# Side-chain changes in a minibinder against an Algoriphagus AtuA-like protein

An arginine projects from a β-strand of the target, an AtuA-like ferredoxin-fold domain-containing protein from Algoriphagus, placing a positive charge in a site built from strands, helices and a loop.

Target sequence: MKTKLSKIAHGRAGDKGNTLLLSLIPYDPLNFEKLVNYVTIERVKSHLHHQLKGEIKRFVLPELKAIQFICQDSLGTGVTTSIAMDTHGKSLSYALLEMEIEIN

Starting minibinder, 93 residues: NNSLEGISEEEIEKEAEKIIEKFKEVLLKYFKGITKEEVEKLVEKNREFIEESAKEEAKKVLLFYKKGGPSKLPRKQGQKTMATALFFDFYFD

Here is the predicted structure of the unmutated complex.
Amino acid sequence: MKTKLSKIAHGRAGDKGNTLLLSLIPYDPLNFEKLVNYVTIERVKSHLHHQLKGEIKRFVLPELKAIQFICQDSLGTGVTTSIAMDTHGKSLSYALLEMEIEIN
Amino acid sequence: NNSLEGISEEEIEKEAEKIIEKFKEVLLKYFKGITKEEVEKLVEKNREFIEESAKEEAKKVLLFYKKGGPSKLPRKQGQKTMATALFFDFYFD
Repeated sequence: MKTKLSKIAHGRAGDKGNTLLLSLIPYDPLNFEKLVNYVTIERVKSHLHHQLKGEIKRFVLPELKAIQFICQDSLGTGVTTSIAMDTHGKSLSYALLEMEIEIN
Repeated sequence: NNSLEGISEEEIEKEAEKIIEKFKEVLLKYFKGITKEEVEKLVEKNREFIEESAKEEAKKVLLFYKKGGPSKLPRKQGQKTMATALFFDFYFD
């Protein structure tokens, strides 16, 4: 069954300089392993390739049932303001959550 | 805007407090060897940031469940999910 990631997980965004931090936390911890298996670096790159330009690292945090993506050099401009962080980071977390995922 | 229609400030504050309590549990779980007293000190030192962030997450969880979010899950699970998100704001940002 296909569903949007937003229906089964919460996504958050943060940044540090040019680096974007995207976290993905399933609402139901029983979906954690499915998210780990499905939401790969390759799929995130493919899904967000117009917005993410640098390397992506993924960290799996089993104790928290969460996944953290660190997207190097992703905010293109190098300009770090509160407004720029709030706008770019929020939109990219929402864009990640539009990914369709297969559950069954 | 109209995204918070029917959700009171009191409701947001009550939900935020529940998220903060779950956040303390996340800190205890993630930081091996930290004491409950140390967690309380950490939260108090950062109270303004934690309360503001918890209110933002409270709005999201209340709105999400009102729109028919994960209907099979108890609200406490949604609170835990938002507390984990708050942890990332606190620790990694």

All structures were computed rather than measured, so every effect on binding described here is a prediction. Each candidate was made from, and compared with, the working design, meaning the best sequence up to that point.

## L73H

Histidine in place of Leu73, in a binder loop, was predicted to diminish binding and was not kept. Neither this candidate nor the starting design could be placed reliably on the target, so contacts offered no explanation.

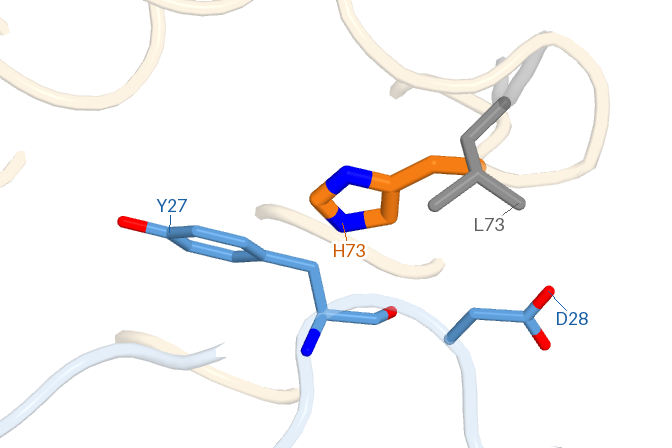
L73H is shown with the old side chain in gray, the new one in orange, and target Tyr27 and Asp28 in blue. These views use one predicted model apiece and draw its polar contacts as dashes; the discussion ignores those that don't recur across predictions.

## F88L

The predicted effect of F88L, in binder helix 3, was positive, and the change entered the working design. The complex now had a well-defined arrangement, with Leu88 resting against Ile25 on a target strand. Leucine is hydrophobic but smaller than phenylalanine, and it may have fitted where the rigid ring could not.

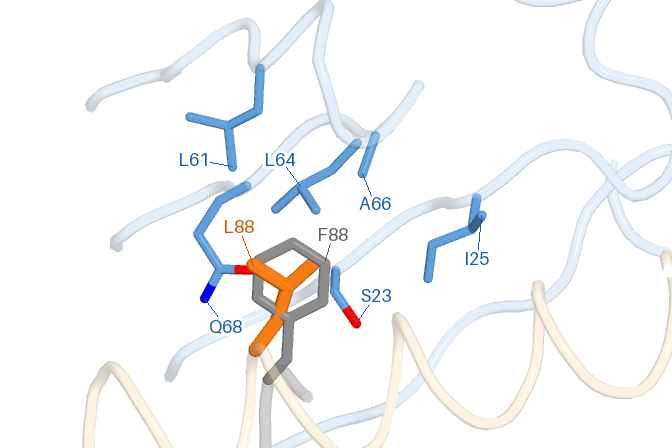
F88L is shown among target Ser23, Ile25, Leu61, Leu64, Ala66 and Gln68.

## A85T

The candidate carrying A85T in helix 3 was predicted to bind far more weakly and was set aside. Binder Ala85 had lain against the strand arginine, target Arg12, whereas threonine left the binder's placement uncertain. A space suited to a methyl group probably could not take a branched, polar side chain.

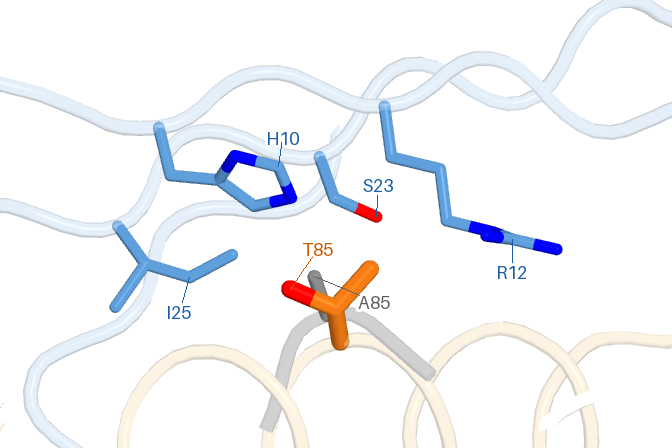
A85T is shown with target His10, Arg12, Ser23 and Ile25.

## S53W and T84F

Together, S53W in helix 2 and T84F in helix 3 had a strongly negative predicted effect, and neither was retained. Binder Ser53 had formed a hydrogen bond with target Arg12, and Thr84 had contacted target Ile25 and Leu64. With both aromatics present, no reliable complex emerged. Crowding was a plausible cause, but either change could have been responsible.

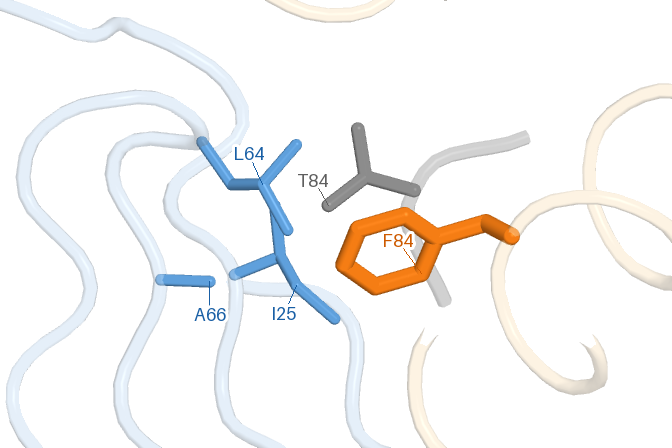
T84F is shown beside target Ile25, Leu64 and Ala66.

## Q77A and T84V

Pairing Q77A with T84V, both in helix 3, left predicted binding about the same, and the working design stood. Alanine gave up the contact of Gln77 with target Pro29. Valine, similar in shape to threonine, kept target Ile25 but lost Leu64, while binder Leu73 parted from target Asp28. The lost contacts therefore seemed to contribute little.

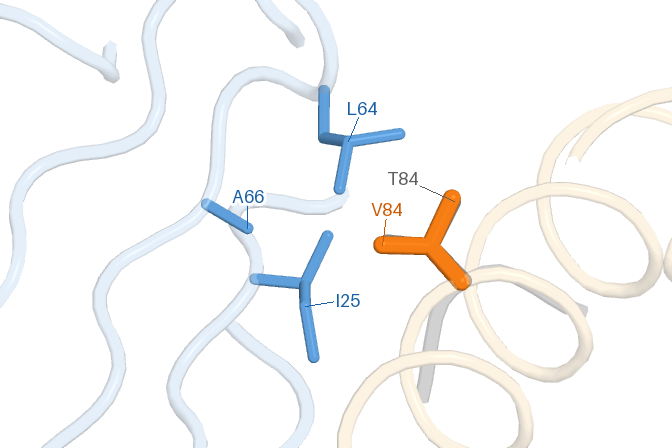
T84V is shown beside target Ile25, Leu64 and Ala66.

## F64Y

In helix 2, F64Y was predicted to boost binding and was carried forward. Binder Phe64 had leaned on Tyr27 in a target loop. Tyrosine preserved that contact, also met target Lys7 and formed a hydrogen bond with its backbone. The added hydroxyl probably supplied a polar attachment without sacrificing aromatic packing.

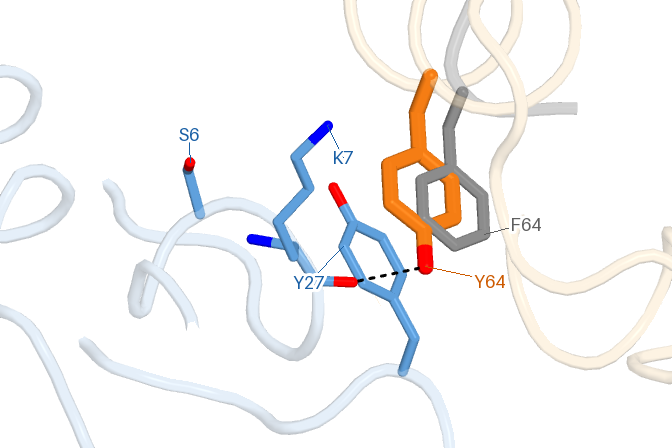
F64Y is shown with target Ser6, Lys7 and Tyr27.

## T81S and F92I

The helix 3 changes T81S and F92I were predicted to diminish binding sharply and were dropped. At position 81, serine kept target Ile25 and Tyr27 and added a hydrogen bond to the backbone of target Pro26, but lost His10. Binder Phe92 had spanned target Phe59, Leu61, Gln68 and Ile70, whereas isoleucine reached only Leu21 and Gln68.

Elsewhere, binder Leu88 gained target Leu61, but binder Tyr64 and Met82 lost target Tyr27, and Gln77 lost target Pro29. Poorer coverage of hydrophobic surface may explain the result, although the two changes were not separated.

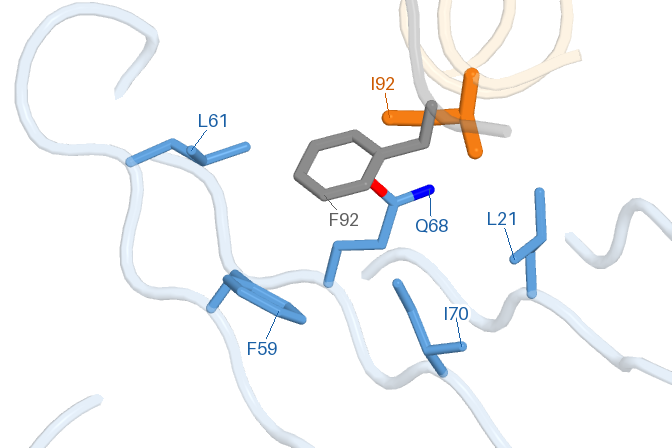
F92I is shown among target Leu21, Phe59, Leu61, Gln68 and Ile70.

## S53G and D93Q

With S53G in helix 2 and D93Q at the C-terminus, the candidate was predicted to bind more tightly and became the working design. Glycine gave up the serine's hydrogen bond and only grazed target Arg12. Binder Asp93 had brushed target Lys16, and glutamine extended this faint contact to Asp15 and Leu21.

Binder Leu88 gained target Ser23, and Phe92 exchanged target Leu61 for Leu21. Binder Met82 and Thr84 lost target Tyr27 and Leu64, respectively. Removing a negative charge near target Asp15, or making room beside Arg12, might have helped, but neither change could be credited alone.

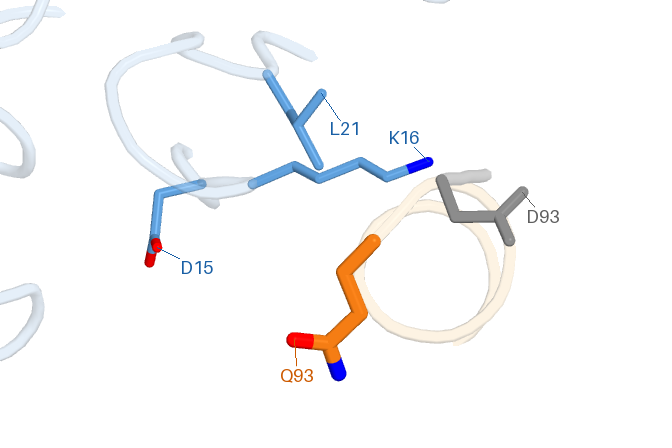
D93Q is shown with target Asp15, Lys16 and Leu21.

## V26M

The predicted effect of V26M in helix 1 was roughly neutral, so valine stayed. Both side chains made only glancing contact with target Leu64, suggesting that extra length offered little at this edge of the interface.

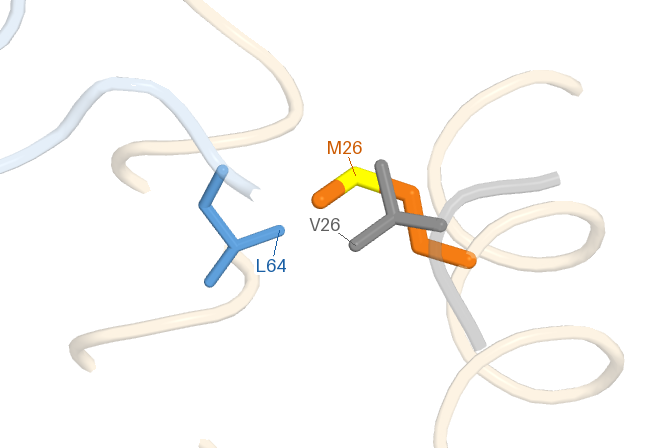
V26M is shown with target Leu64.

## D89I

Introducing D89I into helix 3 had a strongly negative predicted effect, and aspartate was retained. Binder Asp89 had lain against target Arg12 and formed a salt bridge with it. Isoleucine cannot pair with that charge, which probably explained why the candidate had no dependable position on the target.

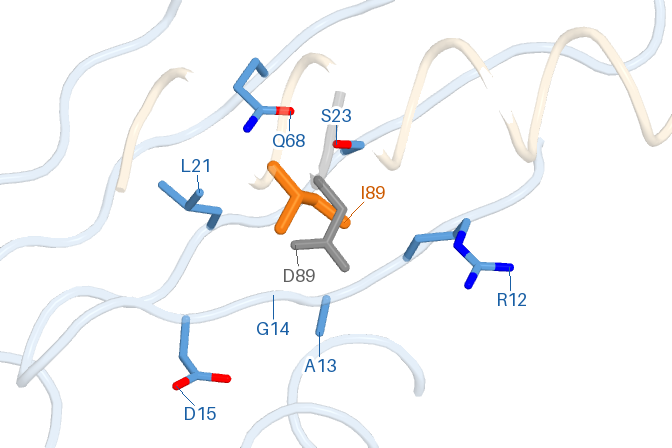
D89I is shown with target residues including Arg12, Asp15, Leu21, Ser23 and Gln68.

## M82T

Predicted binding was essentially unchanged by M82T in helix 3, which was not adopted. Threonine contacted target His10 just as methionine had, so a long side chain appeared unnecessary. Binder Tyr64, Leu73 and Gln77 lost target Tyr27, Asp28 and Pro29, respectively, at no evident cost.

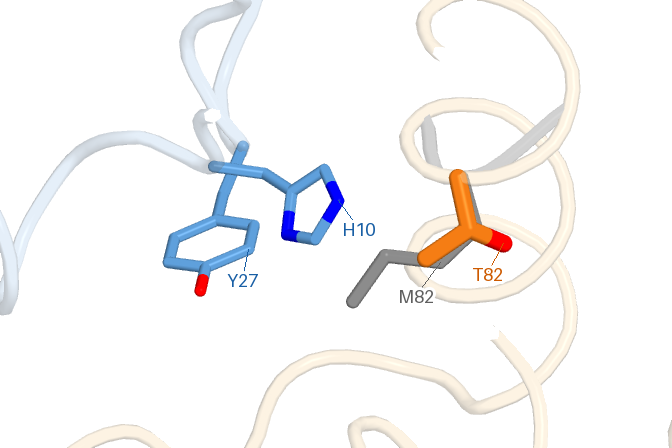
M82T is shown with target His10 and Tyr27.

## K29N

The K29N candidate was predicted to bind about as tightly as the working design and did not replace it. Neither residue at this helix 1 position engaged the target consistently. Binder Leu88 gained target Leu64, while the same contacts with target Tyr27, Asp28 and Pro29 lapsed as in the preceding candidate.

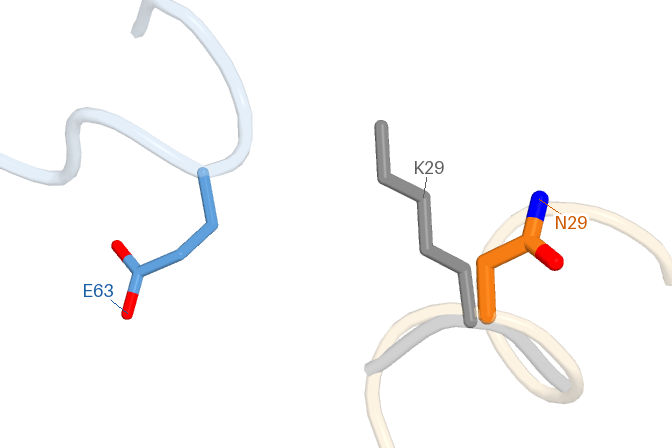
K29N is shown with target Glu63.

## T81R and L88F

Combining T81R with the reversion L88F in helix 3 was predicted to diminish binding greatly, and both were discarded. Binder Thr81 had nestled among target His10, Ile25 and Tyr27, and Leu88 had met target Ser23 and Ile25. The new complex was poorly defined. Both replacements added bulk near target Ile25, and crowding would agree with the earlier preference for leucine at position 88, but the arginine's own effect remained unknown.

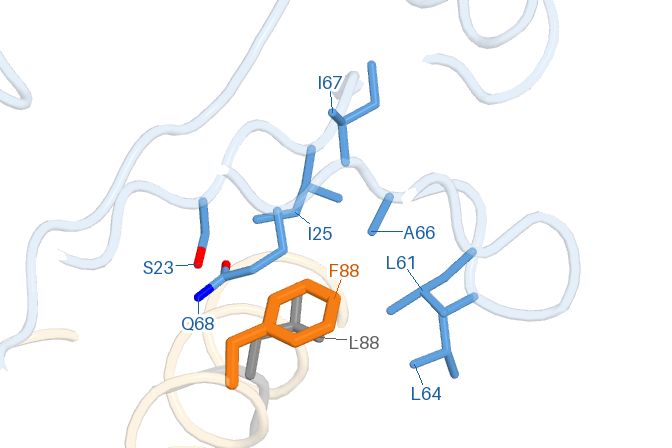
L88F is shown with target residues including Ser23, Ile25, Leu61 and Leu64.

## Y64N and F92I

A candidate with Y64N in helix 2 and F92I in helix 3 was predicted to bind much more weakly and was not kept. In the working design, Tyr64 now contacted only target Tyr27, while Phe92 covered target Leu21, Phe59, Gln68 and Ile70. Without these rings, the binder could not be placed reliably. Both candidates containing F92I had fared poorly, which implicated that change without isolating it.

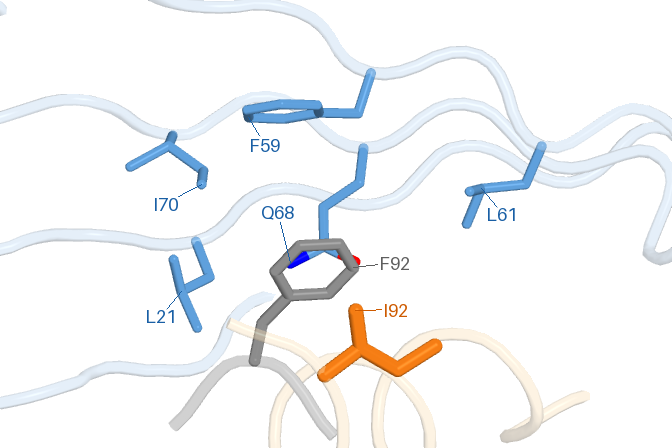
F92I is shown with target Leu21, Phe59, Leu61, Gln68 and Ile70.

## G68H

For G68H in helix 2, the predicted effect was positive, and histidine joined the working design. Glycine had made no consistent target contact, whereas histidine lightly touched target Lys7. The hydrogen bond from binder Tyr64 to the Lys7 backbone reappeared, while binder Leu73 lost target Asp28. The benefit may thus have been indirect, arising from better seating of the nearby tyrosine.

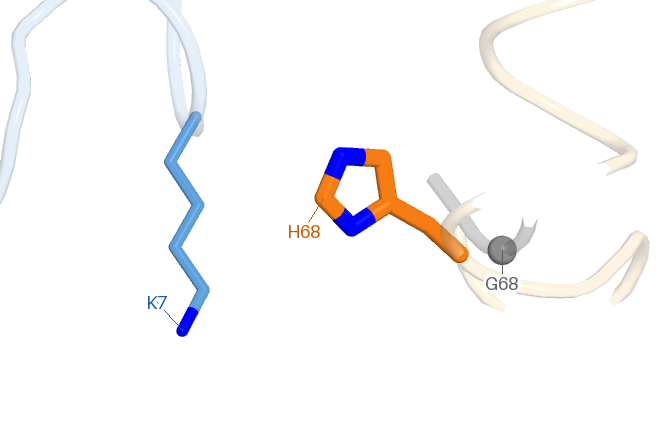
G68H is shown with target Lys7.

## E57L

The helix 2 change E57L was predicted to diminish binding severely and was rejected. Binder Glu57 had formed a hydrogen bond with target His10 and a salt bridge with Arg12. Leucine still lay against Arg12 but could make neither polar interaction. Binder Glu56 also lost its salt bridge to target Lys90, and binder Lys60 and Thr81 lost target His10, although Leu88 gained target Ile25. The carboxylate appeared to organize a wider polar network.

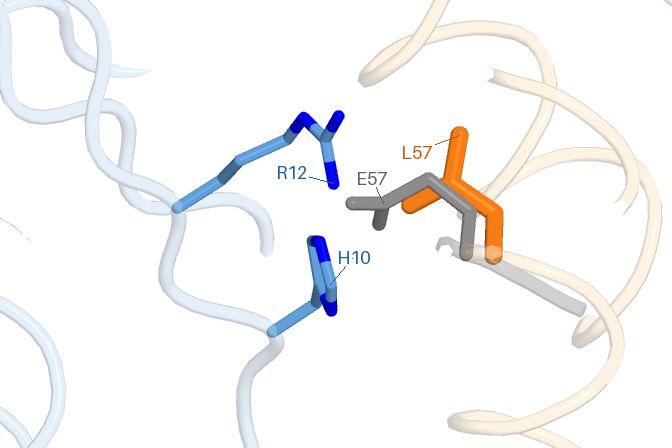
E57L is shown with target His10 and Arg12.

## The design with S53G, F64Y, G68H, F88L and D93Q

The best design overall carried these five changes. It was predicted to bind far more tightly than the starting design, and its modelled interface was well defined.

Final sequence: NNSLEGISEEEIEKEAEKIIEKFKEVLLKYFKGITKEEVEKLVEKNREFIEEGAKEEAKKVLLYYKKHGPSKLPRKQGQKTMATALFLDFYFQ

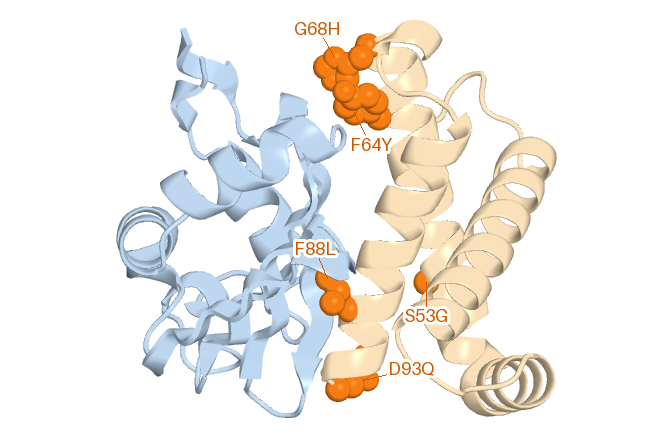
The whole final complex is shown with the target in pale blue, the binder in pale orange and the side chains that differ from the start as orange spheres.

## What the target wanted from a binder

The predictions favored acidic side chains around target Arg12. Binder Glu56, Glu57 and Asp89 formed salt bridges with it, while Glu56 also reached target Lys90 and Glu57 target His10. At binder position 85, directly against the arginine, the small alanine was preferred.

Around this charged center, the predictions favored side chains of closely matched size. Binder Thr81, Thr84 and Leu88 lined the strand bearing target Ser23 and Ile25, and Phe92 covered the largely hydrophobic patch around target Phe59 and Ile70. Binder Tyr64 offered a ring to target Tyr27 and a hydrogen bond to the Lys7 backbone, with binder His68 nearby. Binder Tyr30 and Phe87 contacted target Leu64 but were never varied.

The changes tried at binder positions 26, 29 and 82, and the Q77A and T84V pair, made little predicted difference. The predictions disfavored hydrophobic replacements for Glu57 or Asp89 and added bulk at positions 85 or 88. On the weaker evidence of paired changes, they also argued against large residues at 53, 81 or 84 and against removing the aromatic rings at 64 or 92.